# Fitting an antibody to a polar face of acylphosphatase

How does an antibody grip a surface that water already solvates well? This site on an acylphosphatase from the Leotiomyceta fungi spreads aspartates, lysines and histidines across helix and strand, with little hydrophobic area. A binder must compensate these groups for the water it displaces.

Target sequence: MSAKRIQYKVEGRVQGVNFRSFTQKTARSLGVTGFVTNASDGSVQGEAQATDDKLNDFVHHLHKGPPASSVSKVDHSDIATKPDESGFSVRY

Starting antibody Fv: VH: QVQLVQSGAEVKKPGASVKVSCKASGYDFTSYYIHWVRQAPGQGLEWMGYIYPRDGDTKYNEKFKGKATMTSDTSASTAYMELSSLRSDDTAVYYCARSRPLMSITMDYWGQGTTVTVSS VL: DIVMTQSPSTLSASVGDRVTITCKASQSIFNYLAWYQQKPGKAPKLLISDASTLQSGVPSRFSGSGSGTEFTLTISSLQPDDFATYFCQQSQKGIVTFGQGTKLEIK

Predicted complex (target, then binder):
Amino acid sequence: MSAKRIQYKVEGRVQGVNFRSFTQKTARSLGVTGFVTNASDGSVQGEAQATDDKLNDFVHHLHKGPPASSVSKVDHSDIATKPDESGFSVRY
Amino acid sequence: QVQLVQSGAEVKKPGASVKVSCKASGYDFTSYYIHWVRQAPGQGLEWMGYIYPRDGDTKYNEKFKGKATMTSDTSASTAYMELSSLRSDDTAVYYCARSRPLMSITMDYWGQGTTVTVSS
Amino acid sequence: DIVMTQSPSTLSASVGDRVTITCKASQSIFNYLAWYQQKPGKAPKLLISDASTLQSGVPSRFSGSGSGTEFTLTISSLQPDDFATYFCQQSQKGIVTFGQGTKLEIK
Repeated sequence: MSAKRIQYKVEGRVQGVNFRSFTQKTARSLGVTGFVTNASDGSVQGEAQATDDKLNDFVHHLHKGPPASSVSKVDHSDIATKPDESGFSVRY
Repeated sequence: QVQLVQSGAEVKKPGASVKVSCKASGYDFTSYYIHWVRQAPGQGLEWMGYIYPRDGDTKYNEKFKGKATMTSDTSASTAYMELSSLRSDDTAVYYCARSRPLMSITMDYWGQGTTVTVSS
Repeated sequence: DIVMTQSPSTLSASVGDRVTITCKASQSIFNYLAWYQQKPGKAPKLLISDASTLQSGVPSRFSGSGSGTEFTLTISSLQPDDFATYFCQQSQKGIVTFGQGTKLEIK
């Protein structure tokens, strides 16, 4: 199965609630590569790369978020894949 | 060749329960939402809720909480919807449909529908 | 709850006509709107996602437009196969609501 890459943005009460750690842990357990960061507009953003089924699982978890969060919107769009990417990082 | 195949028509009496099945094929069943949508005779479409088969997470339309129970069996690639305490106004066609886990929900494939008739 | 109101409820038109169906949301749903076609005795079929994205295999005479609270489905040149009931569907915050439907009758 071919990998796909998405750019994603999570809006709501999503900063200061361990969202980045939650996202990194989720991605690692699913085998998703990429990164997550807090953006200046209060959102959580990043990129994720995996097969379609793993990306579906990843996005499902973004809608739920960690217990302290309140997710109001998750947007994503397809972007070009990156070769030889490993791991999922938190960017500060 | 994504396909959702539902169980056959049911005739029930008031007070009974019914369990409708929706067997998926041609895709990874666990990574898509399965929705249940009903349509009473001559009426429009009414969303009942969804399940995410990977983890069993559900979301119900408030109208159907306590009435409908959605479950899945990942080893059989099958979703179920059980209706309890049937009344005559539960007579409808019940559809299953899938969607990706997006905020903008679009149901791209539908089952053929299961007619449930509740008559005294 | 977000209410979706379609107009008209019934529409009669001839083969070759351009028709439009309008769907109004009681509050903004951004572009989280889908259009479905349903023929008698059949399951609904997805036509349009995200207000304007035509689904694969759907004829190009179908188009969608709008954002926020007002949306339209347009059939540019009506064909005999297009008589059906059409539903709009919103999904903001993971809650799904359908419009009441528009029955398109071809003369």

Structures and outcomes alike are computed rather than measured, with each binding change reflecting how a model judges the variant's predicted interface. Each variant is built on and compared with the baseline, the best design so far. Numbering runs sequentially along each chain and follows no antibody convention.

## 1. Heavy P101L

Problem: Heavy Pro101 lies in CDR-H3, and its contacts are unknown because the starting design cannot be placed reliably on the target. Would P101L be expected to raise or lower binding?

Solution: Lower it, most likely. The placement remains uncertain, so contacts offer no explanation.

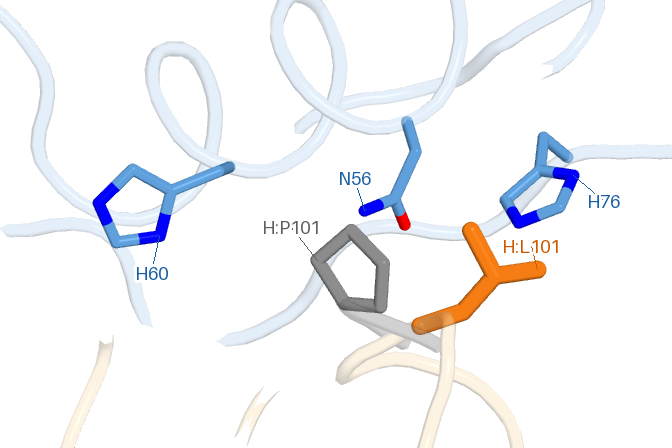
Heavy P101L is shown with the old side chain gray, the new one orange, and target Asn56, His60 and His76 blue. Each close-up shows one of several predicted models, with close polar atoms joined by dashes; the text goes by what most predictions agree on, which may be fewer bonds.

## 2. Heavy Y52F and M103L

Problem: Neither heavy Tyr52 in CDR-H2 nor heavy Met103 in CDR-H3 has assignable contacts. Is binding preserved, improved or reduced following Y52F and M103L?

Solution: Reduced, the model predicts. No dependable arrangement emerges, and the two effects cannot be separated.

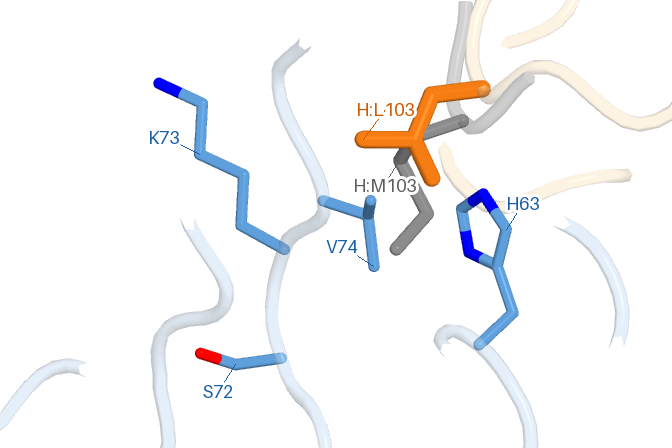
Heavy M103L is shown with target His63, Ser72, Lys73 and Val74.

## 3. Heavy M103S

Problem: Suppose heavy Met103, still without a known partner, is changed alone by M103S. What happens to binding?

Solution: Predicted binding increases greatly, and this variant becomes the baseline. The antibody now settles into place, with heavy Ser103 hydrogen bonding to the backbone of target Val74 through both its own backbone and its hydroxyl. A small polar residue probably lets the loop lie close against the strand.

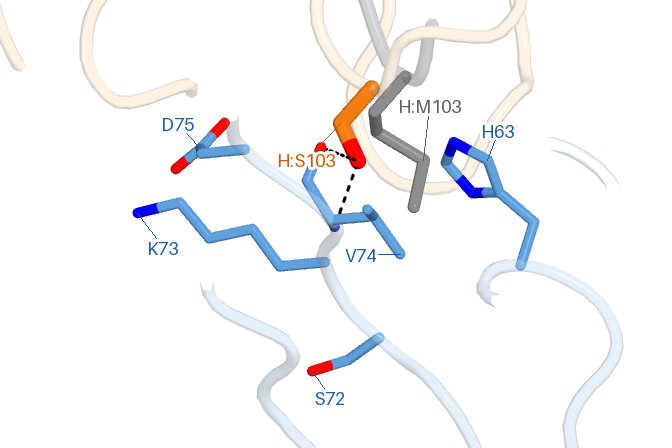
Heavy M103S is shown with target His63 and Ser72 through Asp75.

## 4. Heavy Y33V

Problem: Heavy Tyr33 in CDR-H1 rests against target His60 and hydrogen bonds to it. If Y33V were the only difference from the baseline, would binding remain the same?

Solution: No, it is predicted to fall sharply. The model can no longer position the antibody with confidence. Valine presumably lacks the reach, ring and hydroxyl that hold the histidine.

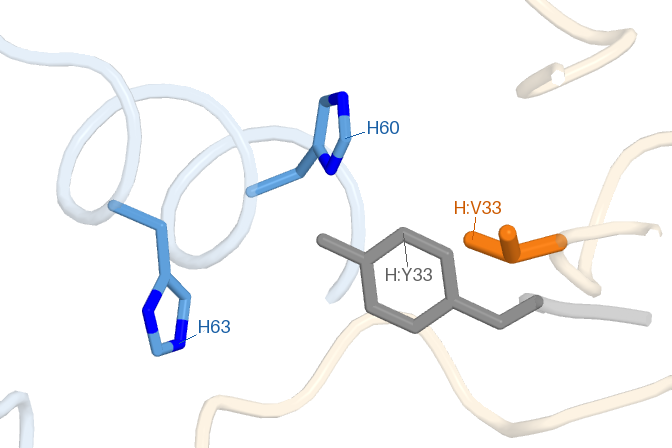
Heavy Y33V is shown with target His60 and His63.

## 5. Light Y32W

Problem: Light Tyr32 in CDR-L1 lies against target Lys73 and hydrogen bonds to target Asp75. Assess whether Y32W is likely to gain or lose affinity.

Solution: Likely neither, so the baseline stands. Tryptophan keeps the lysine contact but loses the hydrogen bond. Light Phe30 leaves that lysine, while heavy Arg54 meets target Asp57. An aromatic ring may be enough here.

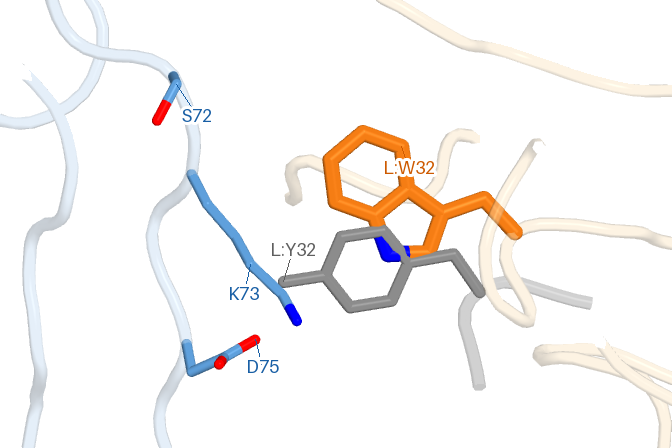
Light Y32W is shown with target Ser72, Lys73 and Asp75.

## 6. Heavy D55S

Problem: Heavy Asp55 in CDR-H2 touches and hydrogen bonds to target His60 and forms a salt bridge with target Lys64. Is the D55S variant a stronger binder?

Solution: No, it is predicted to be far weaker. Serine only grazes the histidine, and heavy Pro101 loses target Val59. Heavy Asp57 takes over the salt bridge but apparently cannot replace a carboxylate that serves both partners.

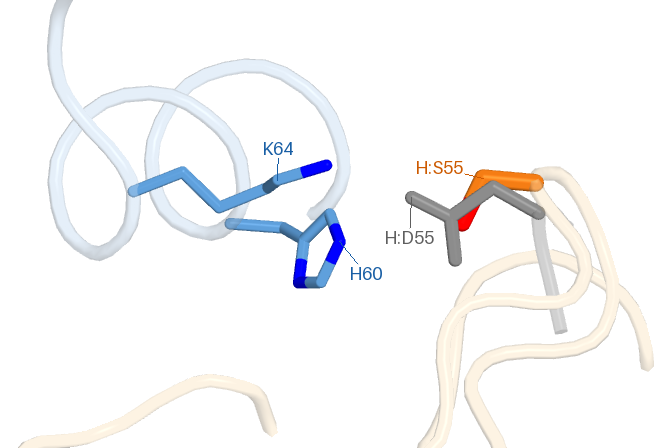
Heavy D55S is shown with target His60 and Lys64.

## 7. Heavy Y52L

Problem: Heavy Tyr52 now hydrogen bonds to the backbone and side chain of target Asp57 and leans on target His60. Would Y52L be expected to raise or lower binding?

Solution: Lower it, most likely by a wide margin. The complex loses its well-defined arrangement, plausibly because leucine supplies neither a hydroxyl for the aspartate nor a flat ring for the histidine.

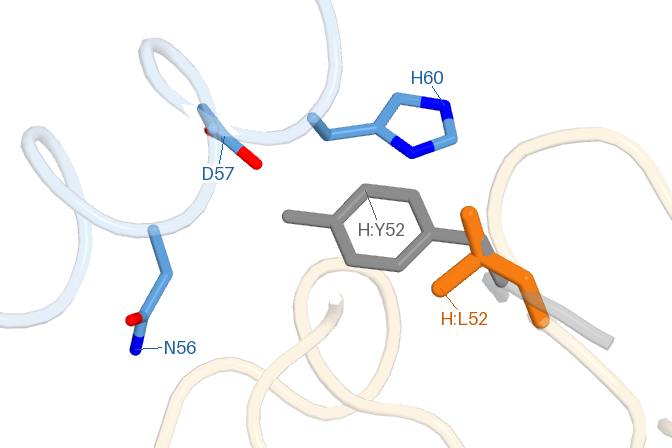
Heavy Y52L is shown with target Asn56, Asp57 and His60.

## 8. Heavy Y33D and light F30E

Problem: Heavy Tyr33 holds target His60, while light Phe30 in CDR-L1 touches target Lys73. Is binding preserved, improved or reduced following heavy Y33D and light F30E?

Solution: Greatly reduced, in the prediction. Light Glu30 forms a salt bridge with the lysine, but heavy Asp33 finds no lasting partner. Among other shifts, heavy Pro101 trades target Val59 for a backbone hydrogen bond to target His63. Variant 4 suggests the missing tyrosine is costly, though neither mutation is isolated here.

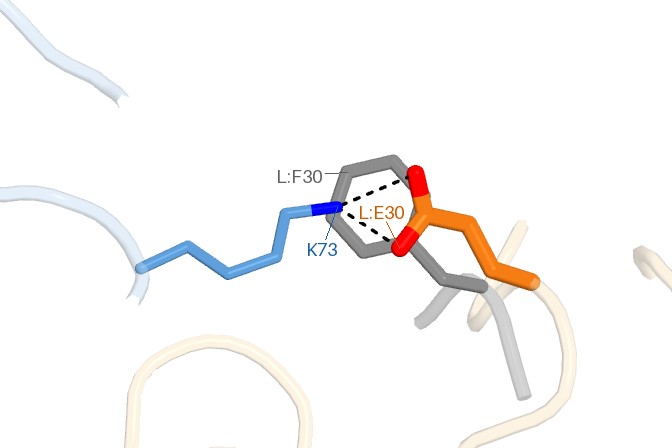
Light F30E is shown with target Lys73.

## 9. Heavy P101H

Problem: Heavy Pro101 nestles against target Asn56, Val59 and His60. What happens to binding when P101H is introduced?

Solution: Computed binding decreases. Histidine hydrogen bonds to target Asn56 and touches target His76, while heavy Arg100 loses its hydrogen bond to that asparagine and heavy Leu102 shifts from target His76 to His63. In this background, the rearrangement seems to cost more than it returns.

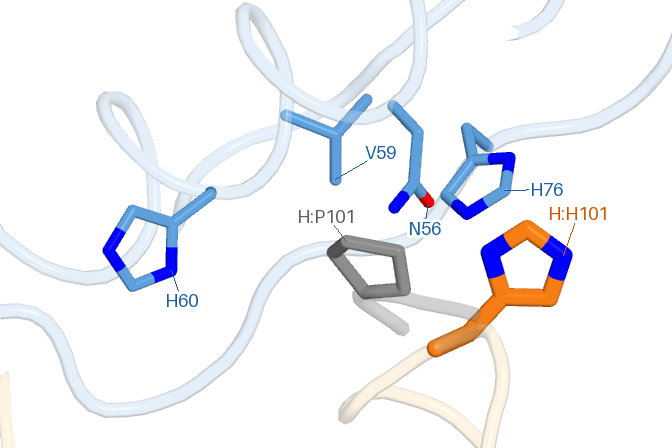
Heavy P101H is shown with target Asn56, Val59, His60 and His76.

## 10. Heavy R100Y

Problem: Heavy Arg100 in CDR-H3 forms a salt bridge with target Asp52 and a hydrogen bond with target Asn56, but sits near the positive target Lys4. With R100Y alone, would binding remain the same?

Solution: No, it would be expected to decrease. Tyrosine merely brushes the asparagine. The lost polar pairings probably outweigh any relief from repulsion.

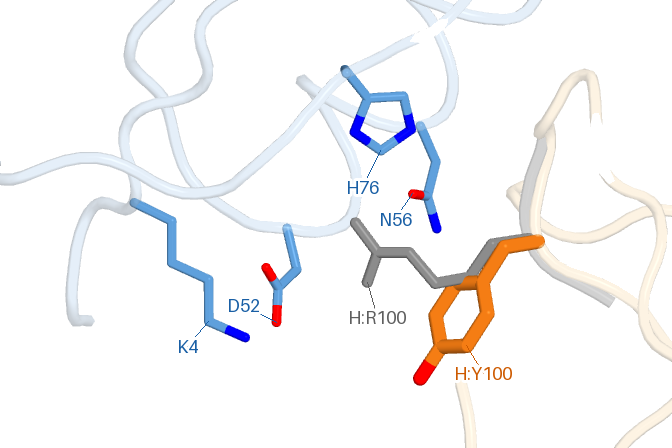
Heavy R100Y is shown with target Lys4, Asp52, Asn56 and His76.

## 11. Heavy S103F

Problem: Heavy Ser103 hydrogen bonds to the backbone of target Val74. Assess whether S103F is likely to gain or lose affinity.

Solution: Likely to lose affinity. Phenylalanine spreads over target His63, Ser72, Lys73 and Val74, but the hydrogen bonds vanish and heavy Pro101 leaves target Val59. Broader contact seems a poor substitute for satisfying the strand's backbone.

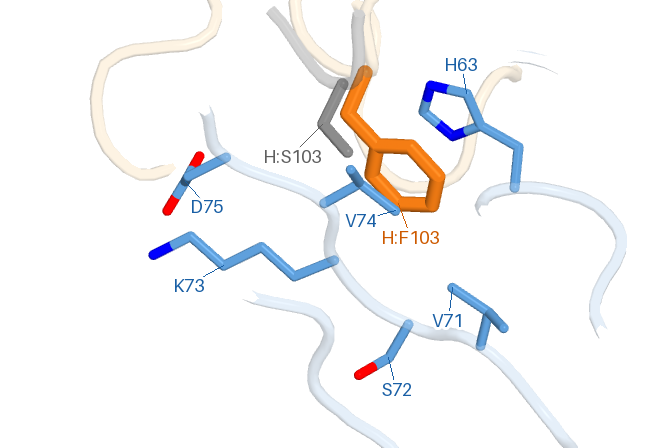
Heavy S103F is shown with target His63 and Val71 through Asp75.

## 12. Heavy D28T and D57E

Problem: Heavy Asp28 in CDR-H1 sits near the similarly charged target Asp53, and heavy Asp57 in CDR-H2 touches target His60. Is the variant with D28T and D57E a stronger binder?

Solution: No, it is predicted to bind about as well, and the baseline stays. Heavy Thr28 touches and hydrogen bonds to target Asp53, heavy Ser31 bonds to target Asp57, and heavy Glu57 contacts target His60 and Lys64. The mutations could both be neutral, or they could cancel.

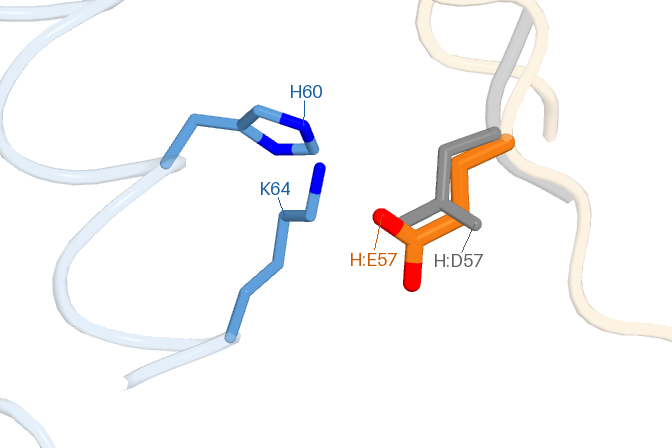
Heavy D57E is shown with target His60 and Lys64.

## 13. Heavy D28T

Problem: The baseline still has heavy Asp28 close to target Asp53. Would D28T alone be expected to raise or lower binding?

Solution: Raise it, most likely, and D28T joins M103S in the baseline. Threonine again touches and hydrogen bonds to target Asp53, and heavy Ser31 bonds to target Asp57. Replacing repulsion with a hydrogen bond probably explains the gain, which heavy D57E appears to offset in variant 12.

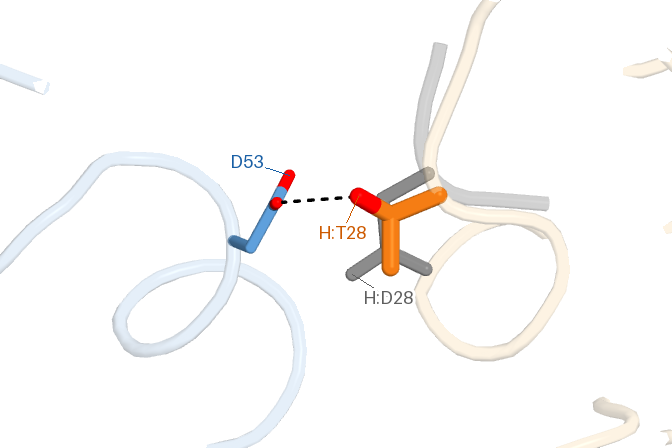
Heavy D28T is shown with target Asp53.

## 14. Heavy D55T

Problem: Heavy Asp55 hydrogen bonds to target His60 and pairs with the charge of target Lys64. Is binding preserved, improved or reduced following D55T?

Solution: Modelled binding is sharply reduced. Threonine keeps a hydrogen bond to the histidine and heavy Asp57 adds one, but the salt bridge is gone. Together with D55S, this suggests that the negative charge matters here.

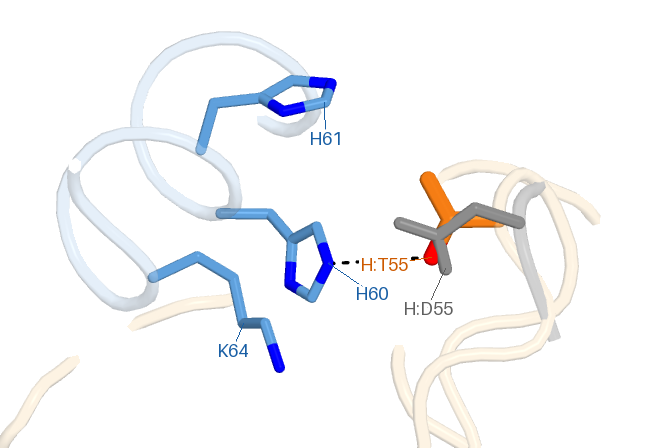
Heavy D55T is shown with target His60, His61 and Lys64.

## 15. Heavy Y32H

Problem: Heavy Tyr32 in CDR-H1 only skims target Asp52, Asp53 and Asn56. What happens to binding with Y32H?

Solution: Predicted binding stays about level, and the mutation is not kept. Histidine lightly contacts target Asp53 and Asn56, so neither ring seems to contribute much directly.

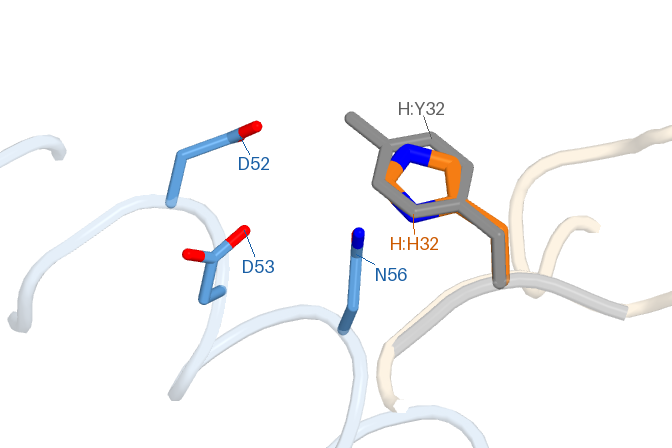
Heavy Y32H is shown with target Asp52, Asp53 and Asn56.

## 16. Heavy Y32V and Y52I

Problem: Heavy Tyr32 makes only glancing contacts, while heavy Tyr52 engages target Asp57 and His60. If Y32V and Y52I were the only differences from the baseline, would binding remain the same?

Solution: No, a steep drop is expected, and the antibody's placement becomes uncertain. The resemblance to Y52L points toward the loss of heavy Tyr52, although Y32V may contribute.

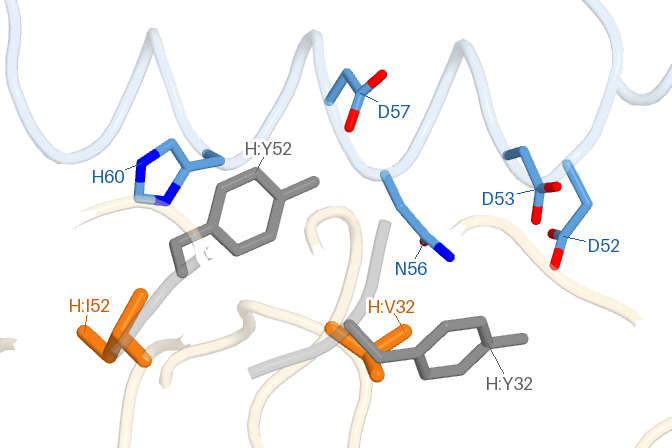
Heavy Y52I and Y32V are shown with target Asp52, Asp53, Asn56, Asp57 and His60.

## 17. Heavy P101H and light F30D

Problem: Heavy Pro101 contacts target Asn56, Val59 and His60, and light Phe30 rests on target Lys73. Assess whether combining heavy P101H with light F30D is likely to gain or lose affinity.

Solution: Likely to gain affinity, and both enter the baseline. Light Asp30 forms a salt bridge with the lysine, and heavy His101 lies against target Asn56 and His76. Heavy Leu102 moves to target His63, which also gains a hydrogen bond from heavy Ser103. Since P101H alone fares worse on an earlier baseline, the salt bridge is a plausible contributor, but F30D is never tested alone and the two may cooperate.

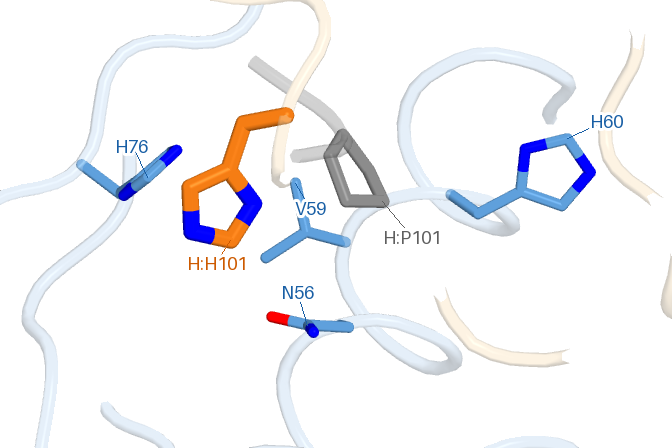
Heavy P101H is shown with target Asn56, Val59, His60 and His76.

## What this target wants from a binder

Variant 17 is the best overall, carrying heavy D28T, P101H and M103S with light F30D. Its interface is modelled with confidence, and its predicted binding far exceeds that of the start.

Final sequence: VH: QVQLVQSGAEVKKPGASVKVSCKASGYTFTSYYIHWVRQAPGQGLEWMGYIYPRDGDTKYNEKFKGKATMTSDTSASTAYMELSSLRSDDTAVYYCARSRHLSSITMDYWGQGTTVTVSS VL: DIVMTQSPSTLSASVGDRVTITCKASQSIDNYLAWYQQKPGKAPKLLISDASTLQSGVPSRFSGSGSGTEFTLTISSLQPDDFATYFCQQSQKGIVTFGQGTKLEIK

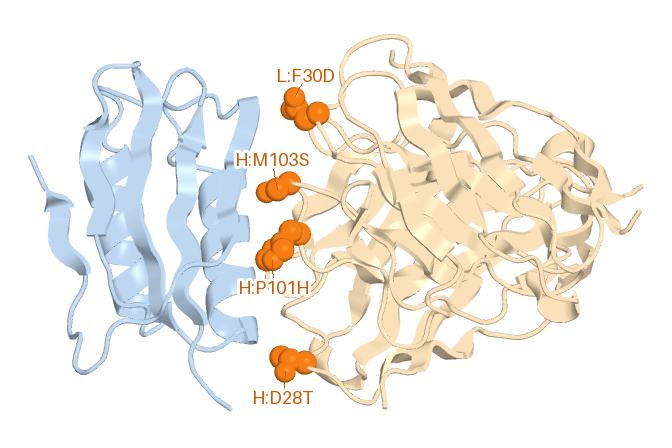
The whole final complex is shown with the target pale blue, the binder pale orange, and side chains that differ from the start as orange spheres.

Along the helix, the predictions favor surrounding target His60 with the rings and hydroxyls of heavy Tyr33 and Tyr52, plus the carboxylate of heavy Asp55, which also reaches target Lys64. Near the acidic patch, they favor positive heavy Arg100 opposite target Asp52 and neutral, polar heavy Thr28 beside target Asp53.

Along the strand, they favor small heavy Ser103 bonding to the backbone of target Val74. Target Lys73 accepts either tyrosine or tryptophan at light position 32, while its salt bridge with light Asp30 is supported only in combination with heavy His101.

They disfavor aliphatic replacements for heavy Tyr33 or Tyr52, a neutral residue at heavy position 55, bulk at heavy position 103, and an acid facing target Asp53. On this polar surface, matched charges and well-placed hydrogen bonds appear to count for more than added bulk.